Designing a minibinder against FabZ

The target is 3-hydroxyacyl-[acyl-carrier-protein] dehydratase FabZ from Bacillus anthracis.

Target sequence: MLDIQQIKEIIPHRYPFLLVDKVLEVEEGKRAIGIKNVTANEEFFNGHFPDYPVMPGVLIVEALAQVGAVAMLKKEENRGRLAFFAGIDNCRFKRQVRPGDQLRLEVEMTRVRGAIGKGKAIATVDGEIACETEITFALGDKKE

Starting binder sequence: MTKEERIKLFEEAIEVMEKHYEKVKNNDFAESTYKYLKYNYEGAKKGKIKLSDVFKIHLRAFELLKLLMKDENPEMIEQLAEIFKKLLS

This is the structural model for those sequences.
């Protein structure tokens, strides 16, 4: 289990773009399960219309990618490298995500080959799928 | 860039996506991106949303959309790229 300070040691994301609050489980280079608490105070709900504050789909995908980055970058040989998007496939949004929801963010690496990692990613709220997608990461050089 | 110039560029992006809406509606990410873009544009016209607060989110959405759709709808992606290049300057 990783708290926010430990997450910040692994991935370079910072406020306000760091979305993952906690990592419940991590299997280095293979899988991770994270949590995002979706609150009324999120800047992306800055908003004109009170009836349907809805988390943007792009940010659900970004949160999944951050969990995947934790899984990849916690592995010792990858420490200090940058991870960035190289692909997204078969993305589906199956329910809206709103203030008060807790996202469970599950990413499992299905293929890791050199500097390229592909993973299956599923975001759920109360056991209901909100988003499922495949994400391809590319690992860059170490930052030192 | 002025507030009005930014709103006009958001309007241009919406019009591009609406021109290609049949492909947009069949891709969940593209449709989600379009709906959020339109929501922020309408809010900005009413003075309730400051587009500079959400600009980075839309830039990120465009980069992902490019990865998803550049082979399927390169015309839409090229037109959107030009608009977001102006938003960055």

All structures here are computed, so every effect on binding is a prediction rather than a measurement.

1. The starting binder is the first reference. It has no reliable placement on the target, so its residues have no assignable contacts. What happens with Y39->R in its second helix and R60->L in its third? Result: Predicted binding is just as poor, and the reference stays. Exchanging an aromatic ring for a charge at one site, and a charge for a hydrophobic group at the other, still gives no defined complex.

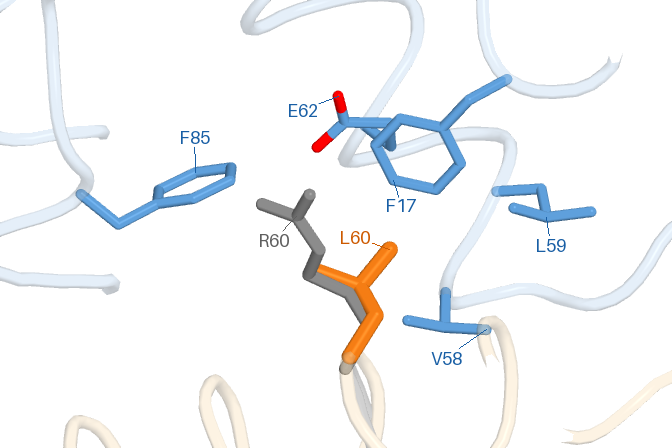
Binder substitution R60->L with target F17, V58, L59, E62 and F85; close-ups show the old side chain in gray, the new one in orange and target residues in blue. These views use one predicted model apiece and draw its polar contacts as dashes; the text counts only contacts that most of the models share.

2. Binder G43 lies in helix 2 and I49 in the following loop, neither with a known partner. What do G43->L and I49->N do? Result: The prediction is equally poor, and neither substitution is kept. Leucine generally suits a helix better than glycine, and asparagine is common in loops, but the binder's placement remains uncertain.

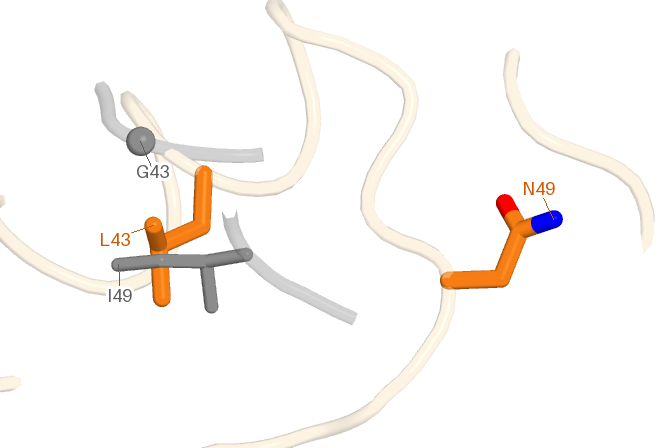
Binder substitutions G43->L and I49->N, with the old binder overlaid on the new pose and no target residue near enough to draw.

3. Binder K50 is in the same loop and D53 in helix 3, again without assignable contacts. How does a design with K50->N and D53->R fare? Result: The predicted effect is positive, and this design becomes the reference. The binder now has a defined position, in which its R53 forms a salt bridge with target E43 and its N50 makes no lasting contact. Reversing the charge near an acidic target residue may turn repulsion into attraction, although the two substitutions are not tested separately.

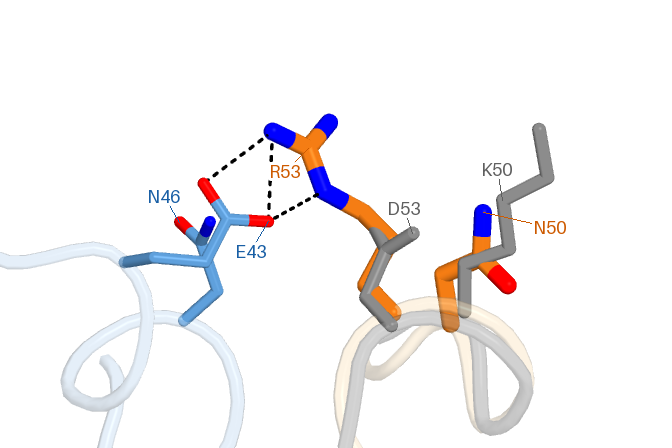
Binder substitutions D53->R and K50->N with target E43 and N46.

4. In helix 2, binder Y36 rests against target H48 and P56. What follows from Y36->L? Result: Predicted binding is weaker, so tyrosine stays. The model no longer places the binder reliably. Leucine is hydrophobic but shorter, and it probably cannot replace the flat surface that an aromatic ring offers to histidine and proline.

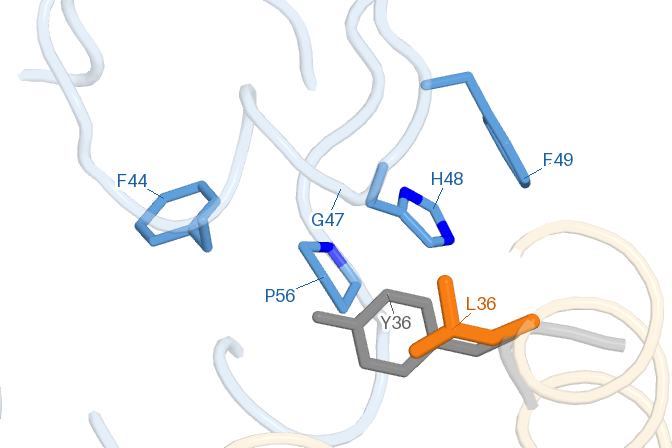
Binder substitution Y36->L with target F44, G47, H48, F49 and P56.

5. Binder S32 in helix 2 touches target F93, while binder A61 in helix 3 touches target V58. What is the effect of S32->D with A61->G? Result: There is a predicted loss, and the reference is unchanged. The binding position becomes uncertain. One substitution puts a charge beside an aromatic ring and the other removes a methyl group from a hydrophobic contact; this design alone cannot tell their effects apart.

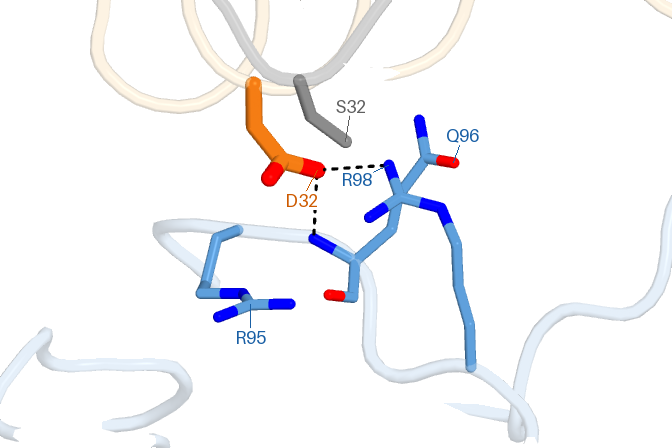
Binder substitution S32->D with target R95, Q96 and R98, the old binder overlaid on the new pose.

6. Binder D28 in helix 2 lies against target R92 and F93 and hydrogen bonds to the F93 backbone. Binder V54 in helix 3 has no consistent partner. What comes of lengthening both, with D28->E and V54->I? Result: Predicted binding is about the same, and the reference stays. Both substitutions preserve chemical character, which may explain the similar outcome. The placement is now unreliable, however, so there is no evidence that glutamate keeps the hydrogen bond.

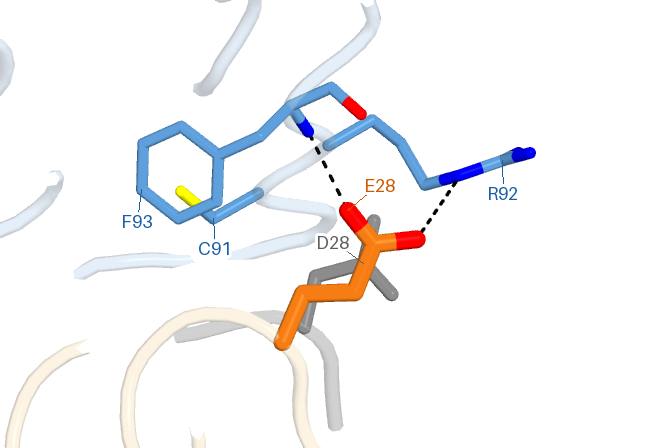
Binder substitution D28->E with target C91, R92 and F93.

7. Binder A61 meets target V58 from helix 3. What does A61->G do on its own? Result: The predicted effect is negative, and alanine is retained. No dependable pose emerges. Glycine removes the methyl group facing the valine and makes a helix more flexible, either of which could matter. This substitution could therefore account for the loss in design 5 without any harm from S32->D.

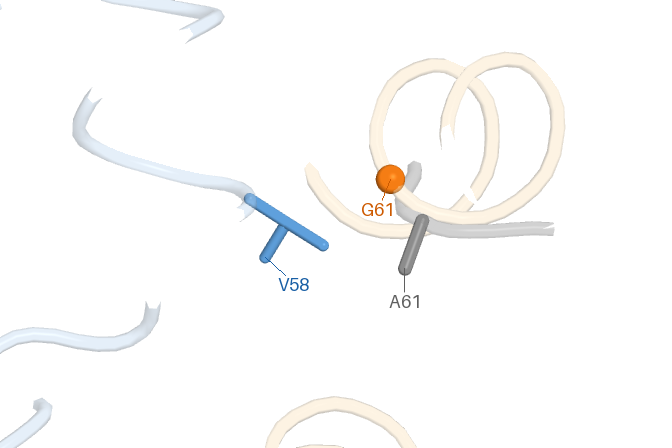
Binder substitution A61->G with target V58.

8. Binder N40 in helix 2 only grazes target G47, whereas binder I57 in helix 3 sits against target F44 and L59. How do N40->H and I57->M compare with the reference? Result: The predicted effect is roughly neutral, and neither is carried forward. Methionine may be a passable hydrophobic replacement for isoleucine, but the modelled complex is too uncertain to show its contacts.

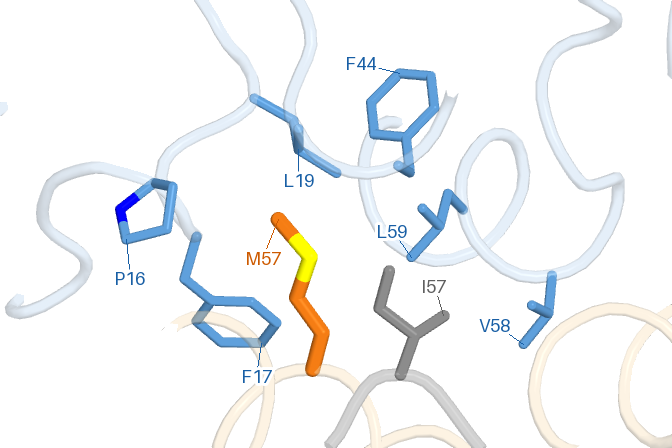
Binder substitution I57->M with target P16, F17, L19, F44, V58 and L59.

9. Binder R53 in helix 3 makes the salt bridge to target E43. What happens with R53->P? Result: Predicted binding weakens, so arginine stays. The binder has no trustworthy placement. Proline cannot pair with glutamate and also restricts the backbone, so the loss could reflect the missing charge, an altered helix or both.

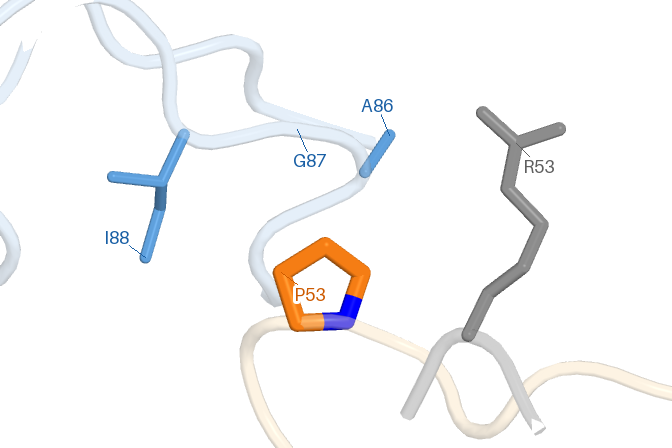
Binder substitution R53->P with target A86, G87 and I88, the old binder overlaid on the new pose.

10. In helix 2, binder S32 contacts target F93 and binder N40 brushes target G47. What do S32->D and N40->S do together? Result: They give a large predicted gain, and this design becomes the reference. Binder D32 keeps the F93 contact and hydrogen bonds to the backbone of target G57, while binder S40 has no regular partner. Elsewhere, binder D28 gains a salt bridge with target R92, and binder R60 reaches target V58. A carboxylate accepting a backbone hydrogen bond plausibly seats the helix more precisely, though N40->S may also contribute.

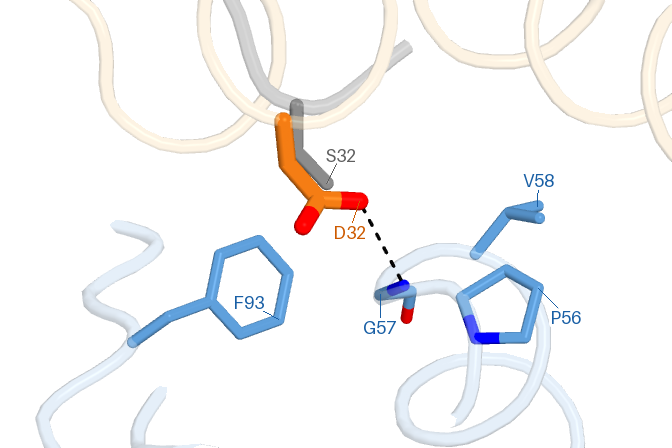
Binder substitution S32->D with target P56, G57, V58 and F93.

11. Binder K56 in helix 3 makes only glancing contact with target F17. What is the effect of K56->P? Result: Predicted binding is essentially unchanged, and the reference stays. The new proline lies against F17, binder Y39 hydrogen bonds to target H48, and binder K48 meets target F49. However, the salt bridge from binder D28 to target R92 disappears, so the gains and the loss may cancel.

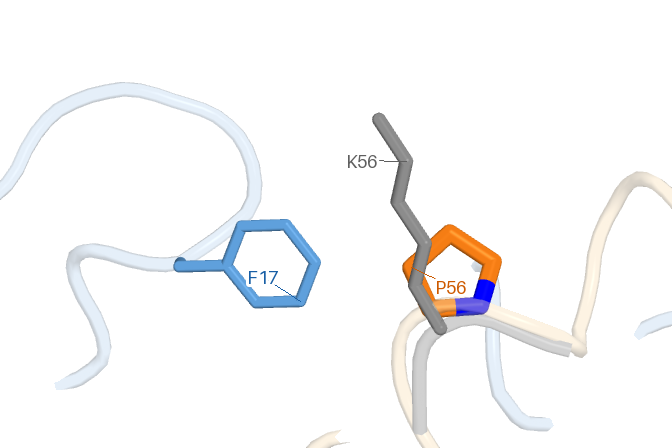
Binder substitution K56->P with target F17.

12. Binder Y39 in helix 2 leans on target P50, and binder L68 in helix 3 on target I88. How does the design fare with Y39->L and L68->V? Result: The predicted effect is negative, and both are discarded. Binder L39 touches target H48 and F49, and binder V68 still reaches I88. A salt bridge appears between binder K70 and target D89, but binder D28 loses its bridge to target R92 and binder R60 leaves target V58. The smaller side chains may let the helices settle less favorably, with neither substitution singled out.

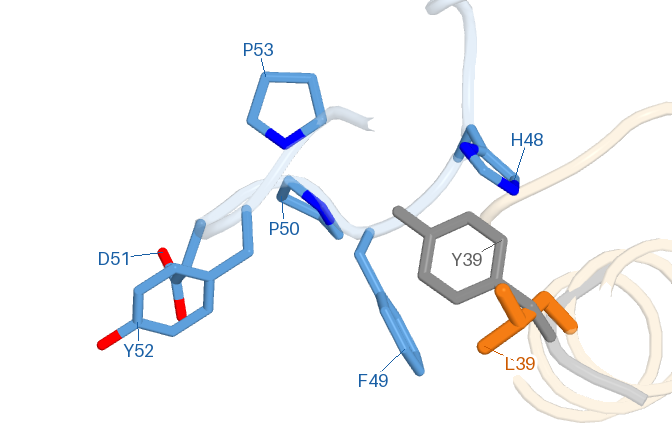
Binder substitution Y39->L with target H48, F49, P50, D51, Y52 and P53.

13. In helix 2, binder D32 bonds to the backbone of target G57 and touches target F93, while binder Y39 contacts target P50. What follows from D32->G and Y39->Q? Result: Predicted binding is much weaker, and the reference stands. The glycine has no stable contact, and the glutamine only skims target G47 and H48. Some contacts form elsewhere, but the binder loses its D28 salt bridge, its R60 contact with target V58 and its L68 contact with target I88. Removing the aspartate's hydrogen bond is a likely cause, though added flexibility and the missing tyrosine ring could share the blame.

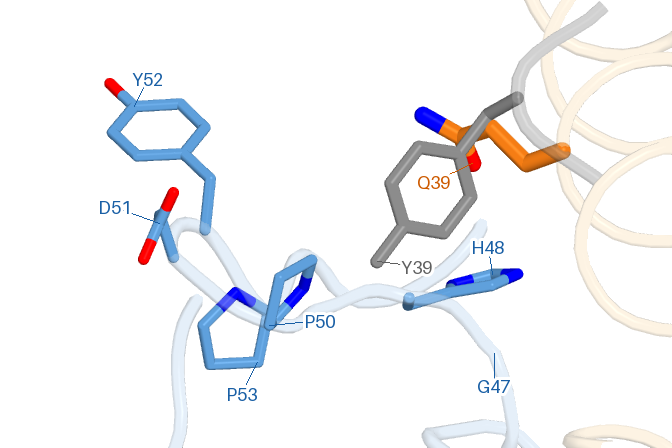
Binder substitution Y39->Q with target G47, H48, P50, D51, Y52 and P53.

14. Binder F29 nestles among target V58, V61, I88, C91 and F93, and binder Y36, also in helix 2, touches target P56. What happens with F29->L and Y36->W? Result: A large predicted loss leaves the reference in place. Binder L29 reaches only target G57, V58 and F93. Binder W36 makes broad contact and hydrogen bonds to the backbones of target F44 and N46, but the pose shifts and binder D28 loses its hold on target R92 and F93. An underfilled hydrophobic patch, a bulky ring displacing the helix, or both could be responsible. New contacts at one residue need not improve the whole interface.

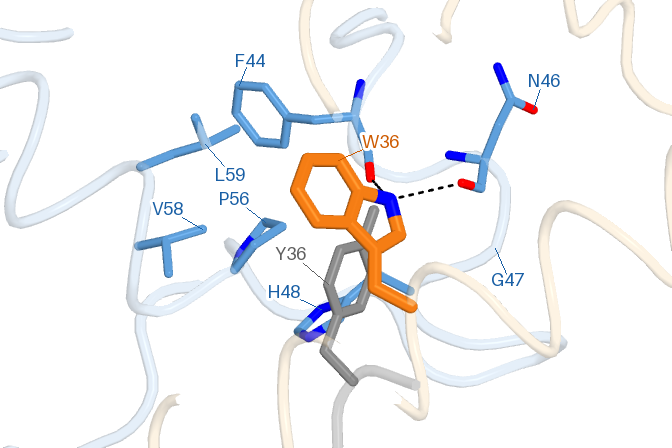
Binder substitution Y36->W with target F44, N46, G47, H48, P56, V58 and L59.

15. In helix 3 of the current reference, binder R53 only lightly touches target E43 and N46, and binder I57 lies against target F44 and L59. What do R53->H and I57->W do? Result: Predicted binding is weaker, so neither is kept. The histidine grazes target N46 and G47, the tryptophan adds target P16 and F17, and binder K48 gains backbone hydrogen bonds. Meanwhile binder R60 leaves target V58 and F85, and the binder's D28 salt bridge breaks. The pair may draw the binder toward one edge of the site at the expense of the rest.

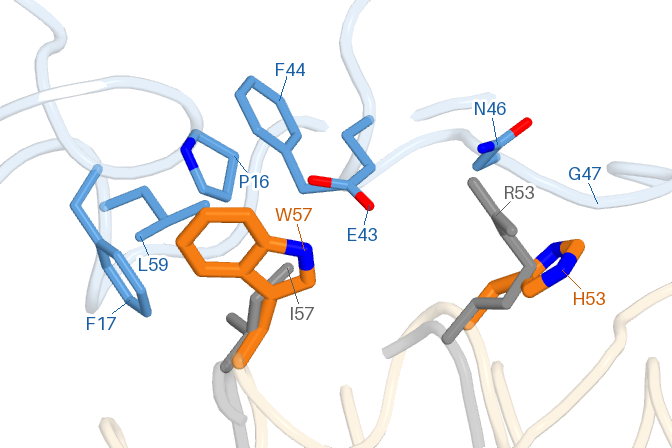
Binder substitutions I57->W and R53->H with target P16, F17, E43, F44, N46, G47 and L59.

16. Binder R60 in helix 3 contacts target V58 and F85 and forms a salt bridge with target E62. What does R60->L do alone? Result: Predicted binding is stronger, making this design the reference. Leucine rests against V58 and E62, without the salt bridge. In these largely hydrophobic surroundings, stripping water from arginine may cost more than the ion pair returns. The same substitution brings no benefit in design 1, where it accompanies Y39->R and lacks the substitutions adopted since, so its value seems to depend on the rest of the binder.

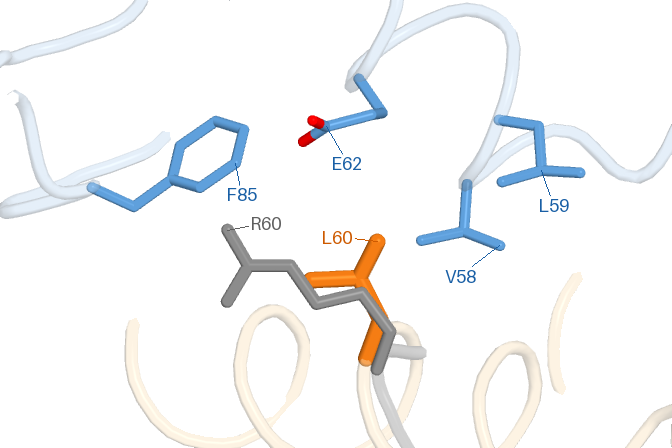
Binder substitution R60->L with target V58, L59, E62 and F85.

17. Binder L67 in helix 3 lies across a target strand at F85, A86 and G87. What is the effect of L67->F? Result: The predicted effect is strongly negative, and leucine stays. The complex is no longer well defined, so no new contacts explain the loss. A larger, rigid ring may simply not fit so close to the strand's backbone.

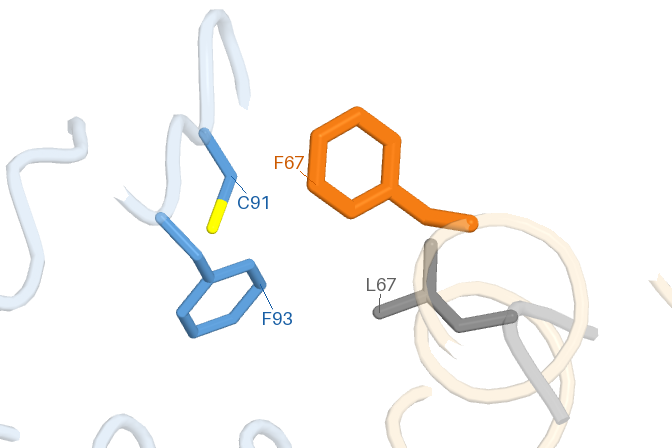
Binder substitution L67->F with target C91 and F93, the old binder overlaid on the new pose.

18. Binder D28 in helix 2 touches target R92, forms a salt bridge with it and hydrogen bonds to the backbone of target F93. What comes of D28->W? Result: The predicted loss is large, and aspartate is retained. The binder cannot be placed with confidence. Tryptophan offers neither the negative charge nor the hydrogen bond acceptors of aspartate, and its bulk probably crowds this polar site.

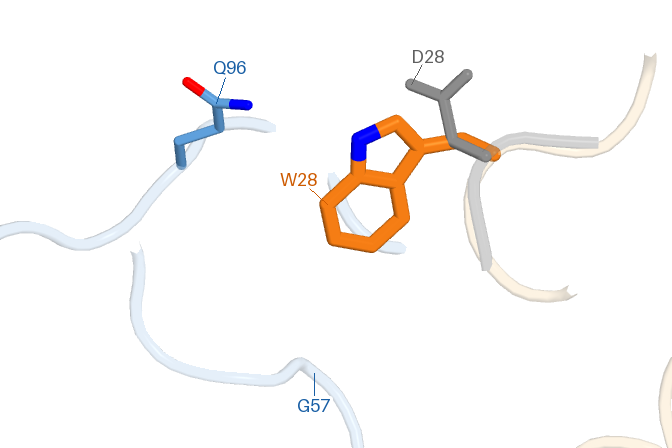
Binder substitution D28->W with target G57 and Q96, the old binder overlaid on the new pose.

The best overall is design 16, which carries S32->D, N40->S, K50->N, D53->R and R60->L. Its interface is modelled with confidence, and its predicted binding is much stronger than that of the starting binder.

Final binder sequence: MTKEERIKLFEEAIEVMEKHYEKVKNNDFAEDTYKYLKYSYEGAKKGKINLSRVFKIHLLAFELLKLLMKDENPEMIEQLAEIFKKLLS

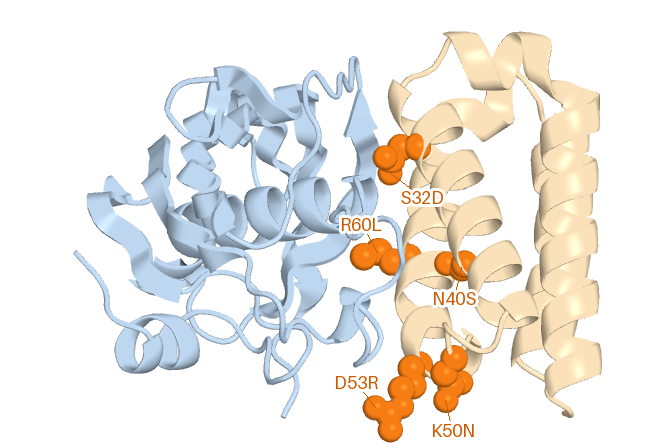
The whole final complex, with the target in pale blue, the binder in pale orange and side chains that differ from the start as orange spheres.

The predictions favor a binder that covers this target's hydrophobic surface with two helices and secures them with short acidic side chains. On helix 2, they favor aspartate at binder position 28, for target R92 and the F93 backbone, and at position 32, for the backbone of target G57. Aromatic residues complete that face: binder F29 fills the patch around target V58, I88 and F93, while binder Y36 and Y39 meet target P56 and Y52, respectively. The evidence for positions 29, 32 and 39 comes only from paired substitutions.

On helix 3, the predictions favor small to medium aliphatic side chains. Binder I57 meets target F17, F44 and L59; binder L60 and A61 meet target V58; and binder L64, L67 and L68 cover the target strand from F85 to I88. Arginine is the preferred residue among those tried at binder position 53, although its salt bridge does not persist.

The predictions argue against glycine at binder position 61, leucine at 36, proline at 53, tryptophan at 28 and phenylalanine at 67. They also disfavor combinations that add local contacts while loosening the binder's hold on target R92 and V58.